The target is protein farnesyltransferase/geranylgeranyltransferase type-1 subunit alpha (RAM2) from Saccharomyces cerevisiae.

Target sequence: MEEYDYSDVKPLPIETDLQDELCRIMYTEDYKRLMGLARALISLNELSPRALQLTAEIIDVAPAFYTIWNYRFNIVRHMMSESEDTVLYLNKELDWLDEVTLNNPKNYQIWSYRQSLLKLHPSPSFKRELPILKLMIDDDSKNYHVWSYRKWCCLFFSDFQHELAYASDLIETDIYNNSAWTHRMFYWVNAKDVISKVELADELQFIMDKIQLVPQNISPWTYLRGFQELFHDRLQWDSKVVDFATTFIGDVLSLPIGSPEDLPEIESSYALEFLAYHWGADPCTRDNAVKAYSLLAIKYDPIRKNLWHHKINNLN

Starting nanobody, numbered sequentially along its chain: QVQLVESGGGMVQPGGSLRLSCAASGFIFSIYAMSWVRRAPGKGPEWVSTISGSGGSTSYADSVKGRFTISRDNAKNTLYLQMNSLKPEDTALYYCARDLTWEGSTTYEFDYWGQGTQVTVSS

Folding the sequences together gives this model.
């Protein structure tokens, strides 16, 4: 850490109402000094190496403070314009930001700042982003901010070439990882203008294979429904997906609706939900939908029974 | 600051062995693939070997397969190259590089390099 001389700078105190002071946490004398110096340098519009270092010290103790991130961006933009090697300068800033990210994995300001750095960068690289993205997803595979940033990168670089395989690898590692399933959908919605019939058939087979492995996994059933809704006009899946989903519920729809102990176990309550939704869209199959929702309410998903009753009421 | 500092070079007879080290600092070492690249006198850079961030995957140029072993110690932020059965054509300045090359790419992409360490193989 570099030591800079601030003896020429008069720290500015916090200028707030006494009522606002009652909501404040207790600050150390070091924190008060850092913030006072920052307010002074911001008011002077000083864009210098010592100001840059000061923002790093403040981010270390208060990483959610938006004003400091904005000030740092202004300093970086100014100093890079005077640098002999703009690319190297911004790559060093990204390396510093990786260290901050490791220490603050849930802070969304880091990812917003990272987007700003990439937009400024004369030669940004998606490949350069991948190591930190992998580290953060490996640490928490459901970190919404990291997934959102990866999606932004795909769009910013117009580069989706590895995303289907990446989602597939994560699903192979943990078939329940809903974030990986969601990212797979993001790929199909955004990566291509035209999806071939062969690609759609291969995707249906992928979905069915994963359902077959773990039929009581909500993620691929939700994905299947979403995929069908988005691509319905190009799909001739109706009978195939109905036949497939039916294999997970046996003959429960042919049985009278009685007490729960008279009904058999089924392989997937999500199959029954999928079928109910599918049949509810067509008046010719509405009675099947009502029965499927009734069975969900009685035995196969009674925790959500009020939802199933509301769905039945909307059909009638 | 990213720094890569090579050491362990020297003079050795043909058939001898050397172990090169590269001390890394200023970045999260364990998440980056690392490579050794060499430059013989009057020639351009030649890729030698790459190791994944975890150390689980390695690759080698055909000219060094079976003789050189790349390894890393992520606890010490250090990259290694064990060079056995050295030949006069291995004489070069050896660089440690942070490797961004995409898997399956035909082009190498290195964003940081060390200063290099000299290896001389001669009688």
């Amino acid at each position: 850490m570099e030591e800079y001389d601030y003896s020429d700078v008069k720290p500015l105190p916090i200028e707030t109402d006494l009522q606002d002071e009652l909501c404040r946490i207790m600050y150390t004398e070091d924190y008060k000094r850092l913030m006072g110096l920052a307010r002074a340098l911001i008011s002077l519009n000083e864009l210098s190496p010592r100001a840059l270092q000061l923002t790093a010290e403040i981010i270390d103790v208060a990483p959610a403070f938006y004003t400091i991130w904005n000030y740092r961006f202004n300093i970086v933009r100014h100093m890079m314009s005077e640098s002999e090697d703009t690319v190297l300068y911004l790559n060093k800033e990204l390396d510093w930001l990786d260290e901050v990210t490791l220490n603050n994995p849930k802070n969304y300001q880091i990812w917003s700042y990272r987007q700003s750095l990439l937009k400024l960068h004369p030669s940004p690289s998606f490949k350069r982003e991948l190591p930190i993205l992998k580290l953060m997803i490996d640490d928490d595979s459901k970190n919404y901010h990291v997934w959102s940033y990866r999606k932004w990168c795909c769009l910013f670089f117009s580069d989706f070439q590895h995303e289907l395989a990446y989602a597939s690898d994560l699903i192979e590692t943990d078939i329940y990882n809903n974030s990986a399933w969601t990212h797979r959908m993001f790929y199909w919605v955004n990566a291509k203008d035209v999806i071939s019939k062969v690609e759609l058939a291969d995707e249906l087979q992928f979905i069915m294979d994963k359902i077959q492995l773990v039929p009581q996994n909500i993620s691929p059933w939700t994905y299947l429904r979403g995929f069908q809704e988005l691509f319905h006009d190009r799909l001739q899946w109706d009978s195939k997906v109905v036949d497939f989903a039916t294999t997970f519920i046996g003959d429960v729809l042919s049985l009278p609706i009685g007490s729960p102990e008279d009904l058999p176990e089924i392989e997937s309550s999500y199959a029954l939900e999928f079928l109910a939704y599918h049949w509810g869209a067509d008046p010719c199959t509405r009675d099947n939908a009502v029965k499927a929702y009734s069975l969900l309410a009685i035995k196969y998903d009674p925790i959500r029974k009020n939802l199933w009753h509301h769905k039945i009421n909307n059909l009638n | 600051q990213v720094q890569l500092v090579e050491s362990g070079g020297g003079m050795v007879q043909p058939g001898g062995s050397l172990r090169l080290s590269c001390a890394a600092s200023g970045f999260i070492f364990s998440i980056y693939a690392m490579s050794w690249v060499r430059r013989a006198p009057g020639k351009g850079p030649e890729w030698v070997s790459t190791i994944s961030g975890s150390g689980g995957s390695t690759s080698y140029a055909d000219s060094v397969k079976g003789r050189f072993t790349i390894s890393r110690d992520n606890a010490k932020n250090t990259l290694y190259l064990q060079m056995n059965s050295l030949k006069p054509e291995d004489t070069a300045l050896y660089y440690c590089a942070r490797d961004l090359t995409w898997e399956g790419s035909t082009t190498y992409e290195f964003d940081y390099w060390g200063q290099g360490t000299q290896v001389t193989v001669s009688s």

Every structure and binding effect described here comes from computation rather than measurement.

Trial 1 makes S105→D and Y108→G in the binder's CDR3 loop, and their predicted affinity slightly exceeds that of the starting design. Serine 105 only grazes target K127, whereas the negatively charged aspartate forms a salt bridge with it. Position 108 has no lasting contact either way. The bridge is a plausible cause, though the replacements are not tested separately. This design becomes the baseline.

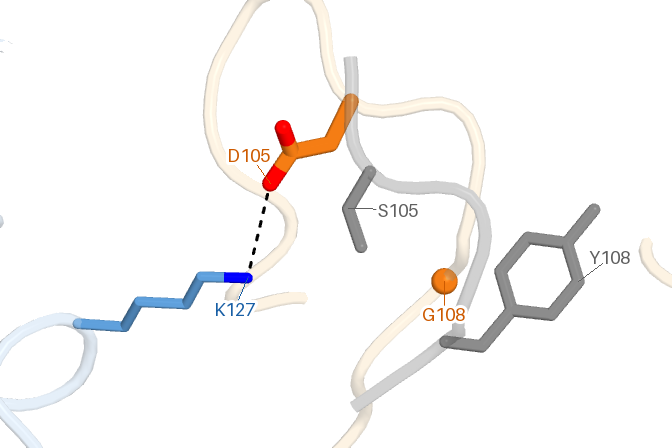
S105→D and Y108→G with target K127, showing old side chains in gray, new ones in orange and target residues in blue. In every panel, a dashed line is a polar contact in that particular model; the text follows the consensus of the predictions, so the two can differ.

Trial 2 combines I28→K and I31→Y in CDR1 with R98→S, D105→W and Y112→S in CDR3. With these replacements, the nanobody is expected to bind far worse. In the baseline, I28 rests against target D98, E99 and L102, and I31 against P131 and L135. Binder R98 and Y112 engage target D95, while D105 pairs with target K127. The variant cannot be placed reliably, so no single loss can be blamed.

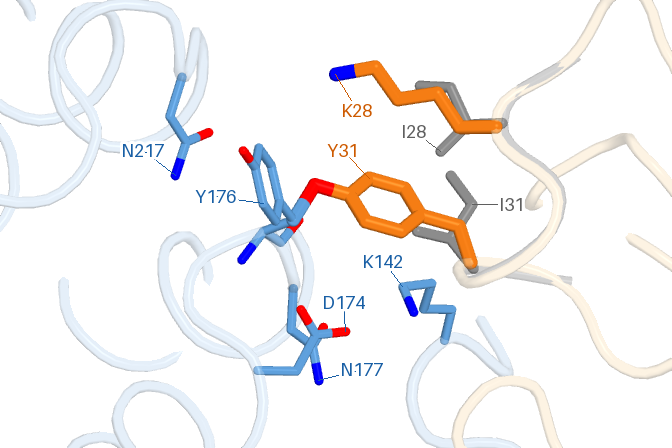
I31→Y and I28→K, with the old binder overlaid on the new pose, near target K142, D174, Y176, N177 and N217.

Trial 3 rewrites CDR3 with W102→T, E103→Y, G104→Y, T106→S and T107→S. This variant's modelled affinity rises above the baseline. Threonine 102 gives up tryptophan's hold on target H162 and only brushes L130. Where glycine had no steady contact, however, Y104 lies against target H162, A165, Y166 and D169, hydrogen bonding to D169 and, through backbone, to H162. Binder S107 gains hydrogen bonding to target K127, while Y103 and S106 make little or no contact. The surface covered by Y104 probably helps, and all five replacements carry forward.

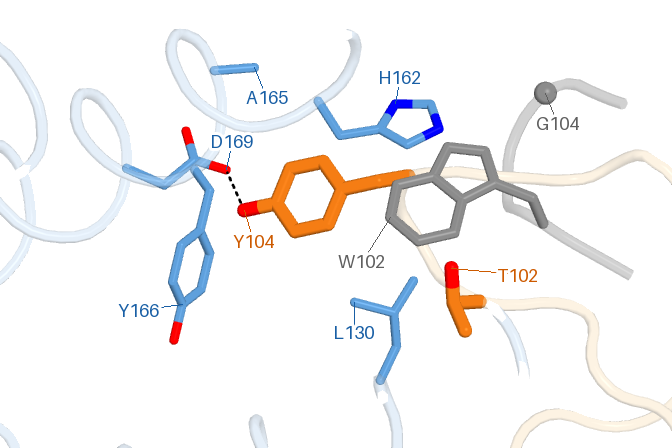
G104→Y and W102→T, with the old binder overlaid on the new pose, beside target L130, H162, A165, Y166 and D169.

Trial 4 tries S107→G and G108→S, whose computed affinity trails the baseline's. Moving the serine along by one position removes its hydrogen bonding to target K127, and S108 finds no partner. Binder Y104 also loses contacts with target H162, Y166 and D169, suggesting that the effect spreads along the loop.

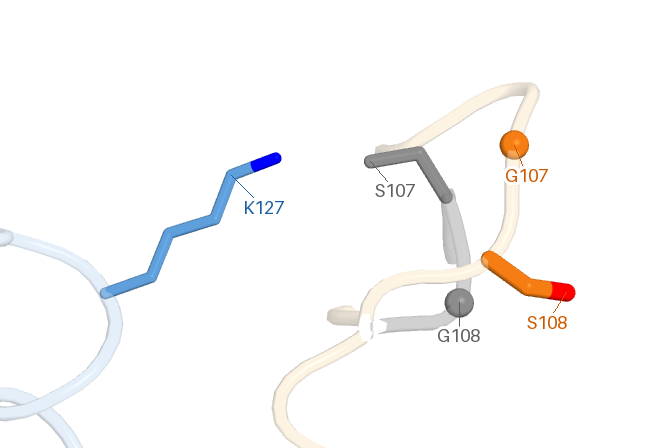
S107→G and G108→S with target K127.

Trial 5 makes S106→L, and the nanobody is predicted to bind worse. Neither side chain touches the target consistently, so the contacts do not explain the drop.

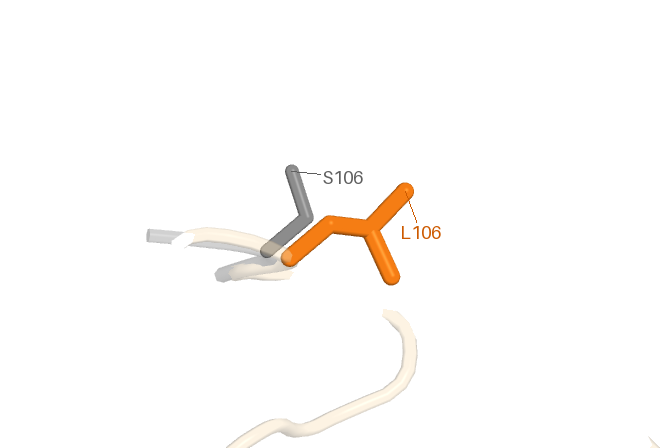
S106→L, with no target residue close enough to draw.

Trial 6 tests S30→K in CDR1, and modelled affinity stays about level. Neither residue settles against the target. Small shifts elsewhere, including a lost hydrogen bond from binder Y32 to target D98, have little net effect. The baseline is unchanged.

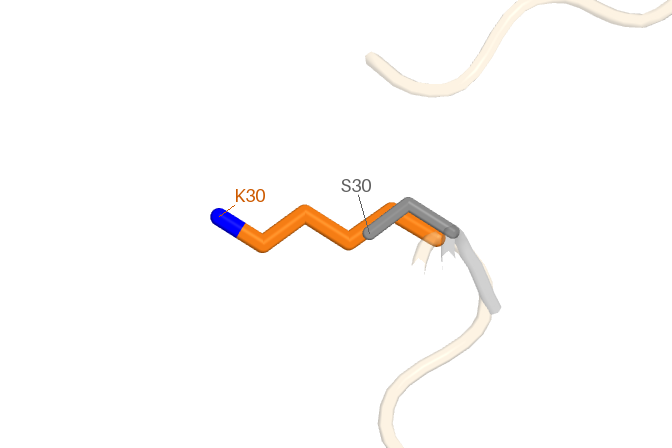
S30→K, with no target residue in drawing range.

Trial 7 combines Y32→W with S107→G and G108→S, for a predicted affinity that roughly equals the baseline's. Tryptophan gives up tyrosine's hydrogen bond to target D98, keeps the contact with P131 and adds packing against R128. Position 107 again lets go of target K127. Since the two CDR3 replacements were harmful in trial 4, tryptophan appears to offset their cost. The variant is not kept.

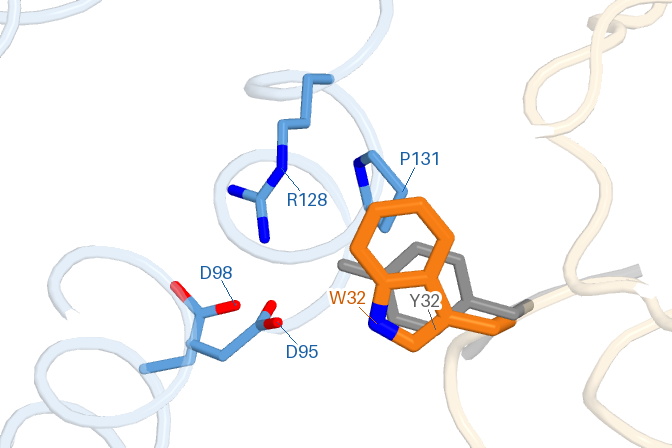
Y32→W among target D95, D98, R128 and P131.

Trial 8 makes Y32→F and D105→G, and binding is expected to be far worse. Phenylalanine lacks the hydroxyl that bonds to target D98, and glycine lacks the charge that pairs with target K127. Glycine may also loosen the loop. With no dependable pose and two simultaneous changes, the cause remains uncertain.

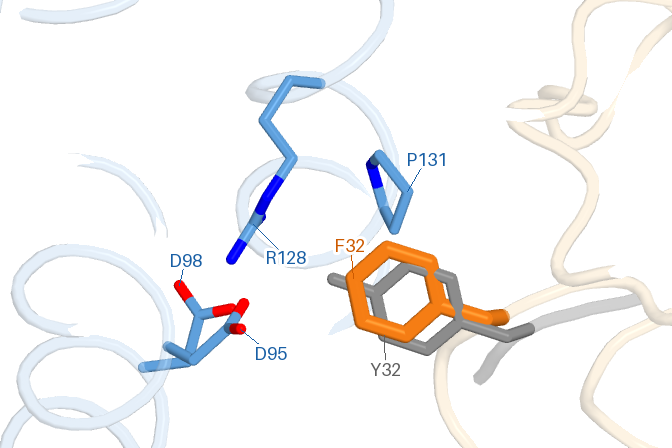
Y32→F among target D95, D98, R128 and P131.

Trial 9 pairs S30→K with Y32→W, and computed affinity climbs above the baseline. Binder W32 again trades the bond to target D98 for packing against R128 alongside P131, while K30 has no steady partner. The lysine alone was neutral in trial 6, which points to the tryptophan: its broad ring probably suits the proline ring and long arginine side chain. Both replacements join the baseline.

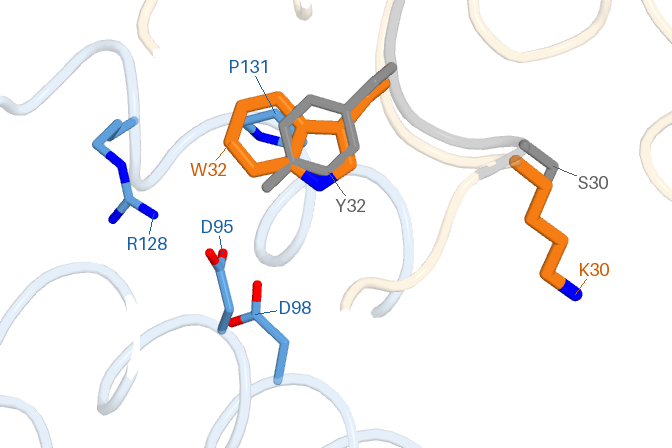
Y32→W and S30→K with target D95, D98, R128 and P131.

Trial 10 introduces I28→L and S107→G, whose predicted affinity falls slightly short of the baseline's. Leucine keeps isoleucine's contacts with target D98 and L102 but misses E99. Glycine drops the hydrogen bond to target K127. As in both earlier G107 variants, the backbone bond between binder Y104 and target H162 disappears too, hinting that S107 helps position the loop.

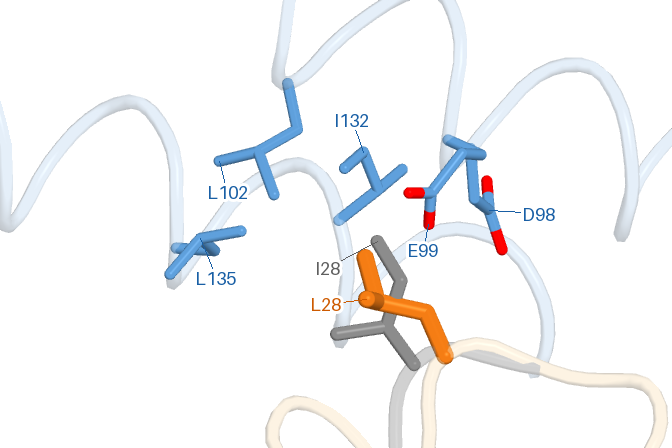
I28→L with target D98, E99, L102, I132 and L135.

Trial 11 makes S52→R in CDR2, and the nanobody is expected to bind about equally well. Position 52 has no persistent contact before or after. Elsewhere, binder Y112 gains a hydrogen bond to the backbone of target N91, while some CDR3 packing is lost. The baseline stands.

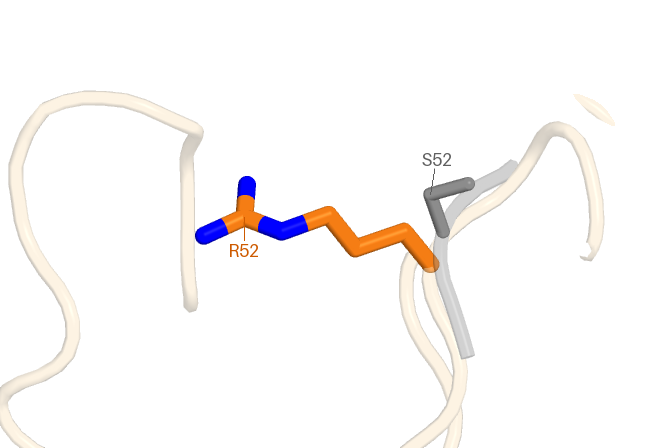
S52→R, with no target residue near enough to show.

Trial 12 combines I28→L with S52→R, and modelled affinity remains close to the baseline. Leucine again touches target D98 and L102 without E99, and arginine still has no partner. Set beside trial 11, this suggests that leucine and isoleucine are nearly interchangeable here. Neither replacement is adopted.

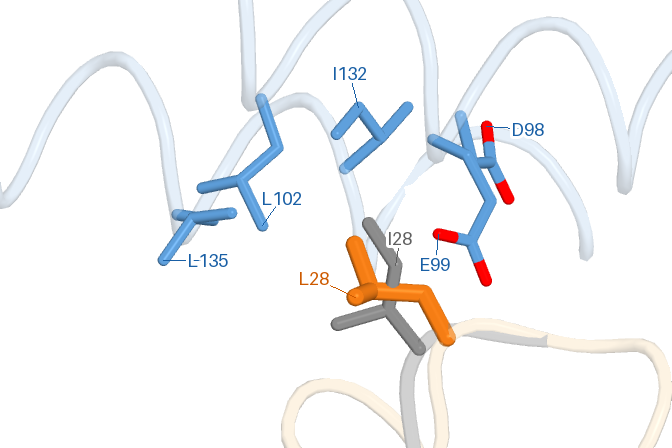
I28→L beside target D98, E99, L102, I132 and L135.

Trial 13 tests Y104→T, and its computed affinity trails that of the baseline. Tyrosine spans target H162, A165, Y166 and D169, whereas threonine only skims H162. Threonine has a hydroxyl too, but seems too short to reach D169 or cover the same surface. This single replacement supports a role for Y104 in trial 3's gain.

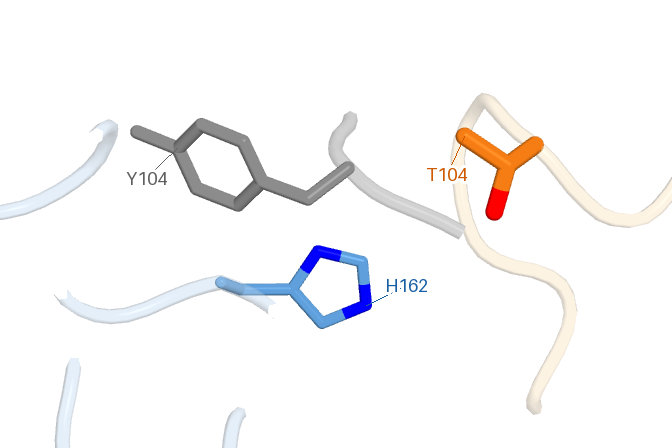
Y104→T near target H162, with the old binder overlaid on the new pose.

Trial 14 makes K30→S, W32→Y and T102→P, and the nanobody is predicted to bind far worse. No trustworthy pose emerges. The first two replacements simply restore the trial 3 design, so the further damage points to proline. It replaces a threonine that rests against target L130, and its constrained backbone may distort CDR3.

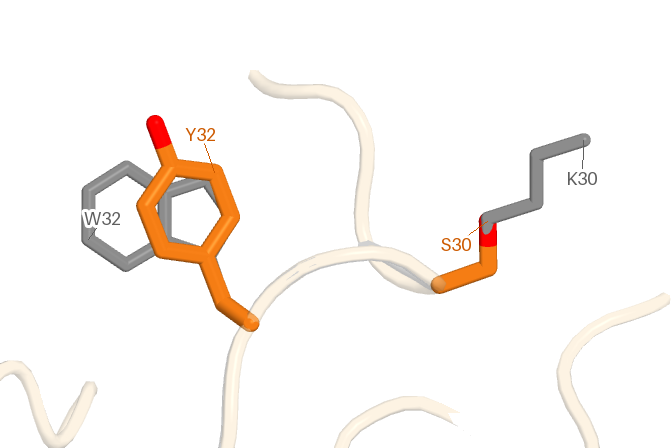
W32→Y and K30→S, with the old binder overlaid on the new pose and no target residue close enough to draw.

Trial 15 pairs I28→L with S54→E in CDR2, and modelled affinity rises above the baseline. This time leucine keeps the packing against target D98, E99 and L102 and adds a backbone hydrogen bond with E99. Position 54 has no steady contact as either residue. Leucine brought no evident gain earlier, so glutamate may contribute indirectly, but the contacts do not show how. Both replacements are kept.

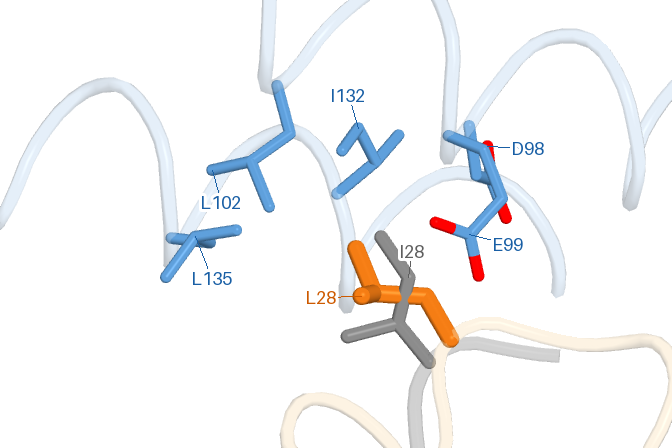
I28→L among target D98, E99, L102, I132 and L135.

Trial 16 tries L28→R and Y104→N, whose predicted affinity lies far below the baseline's. Arginine puts a long, charged side chain where leucine met target D98, E99 and L102, and asparagine removes the ring that covered target H162, A165, Y166 and D169. Disturbing both patches may be too much, though the pose is too uncertain to confirm this.

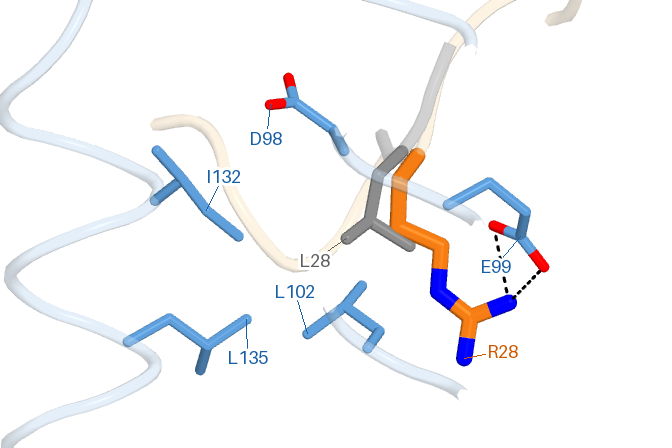
L28→R with target D98, E99, L102, I132 and L135.

The best design overall comes from trial 15. It is predicted to bind far better than the starting nanobody, with moderate confidence in the modelled interface.

Final sequence: QVQLVESGGGMVQPGGSLRLSCAASGFLFKIWAMSWVRRAPGKGPEWVSTISGEGGSTSYADSVKGRFTISRDNAKNTLYLQMNSLKPEDTALYYCARDLTTYYDSSGEFDYWGQGTQVTVSS

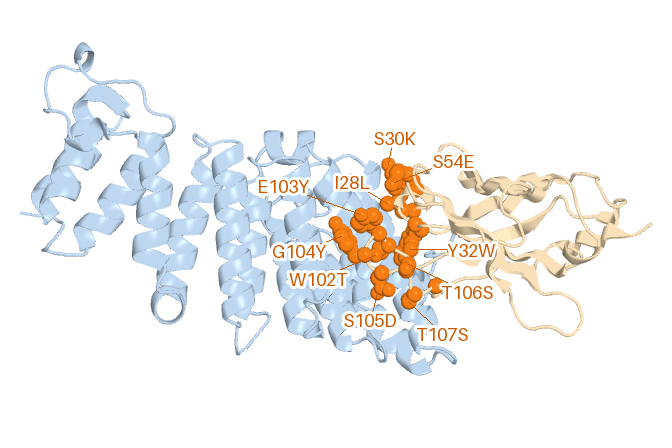
The final complex, with the target in pale blue, the binder in pale orange and side chains that differ from the start as orange spheres.

For this target, the predictions favor hydrophobic side chains in CDR1: leucine or isoleucine at 28 against target D98, E99 and L102, isoleucine at 31 against P131, I132 and L135, and tryptophan at 32 against R128 and P131. In CDR3, they favor tyrosine at 104, which covers the target helix from H162 to D169 and hydrogen bonds to it.

Polar partners complete the modelled interface. Binder D105 and E109 form salt bridges with target K127, and S107 adds a hydrogen bond. Binder D111 pairs with target R128, while binder R98 and Y112 hold target D95. None of these was tested alone.

The predictions argue against a small residue at 104, proline at 102 and leucine at 106. Combined replacements also suggest avoiding a positive charge at 28, losing the aspartate at 105 or putting glycine at 107.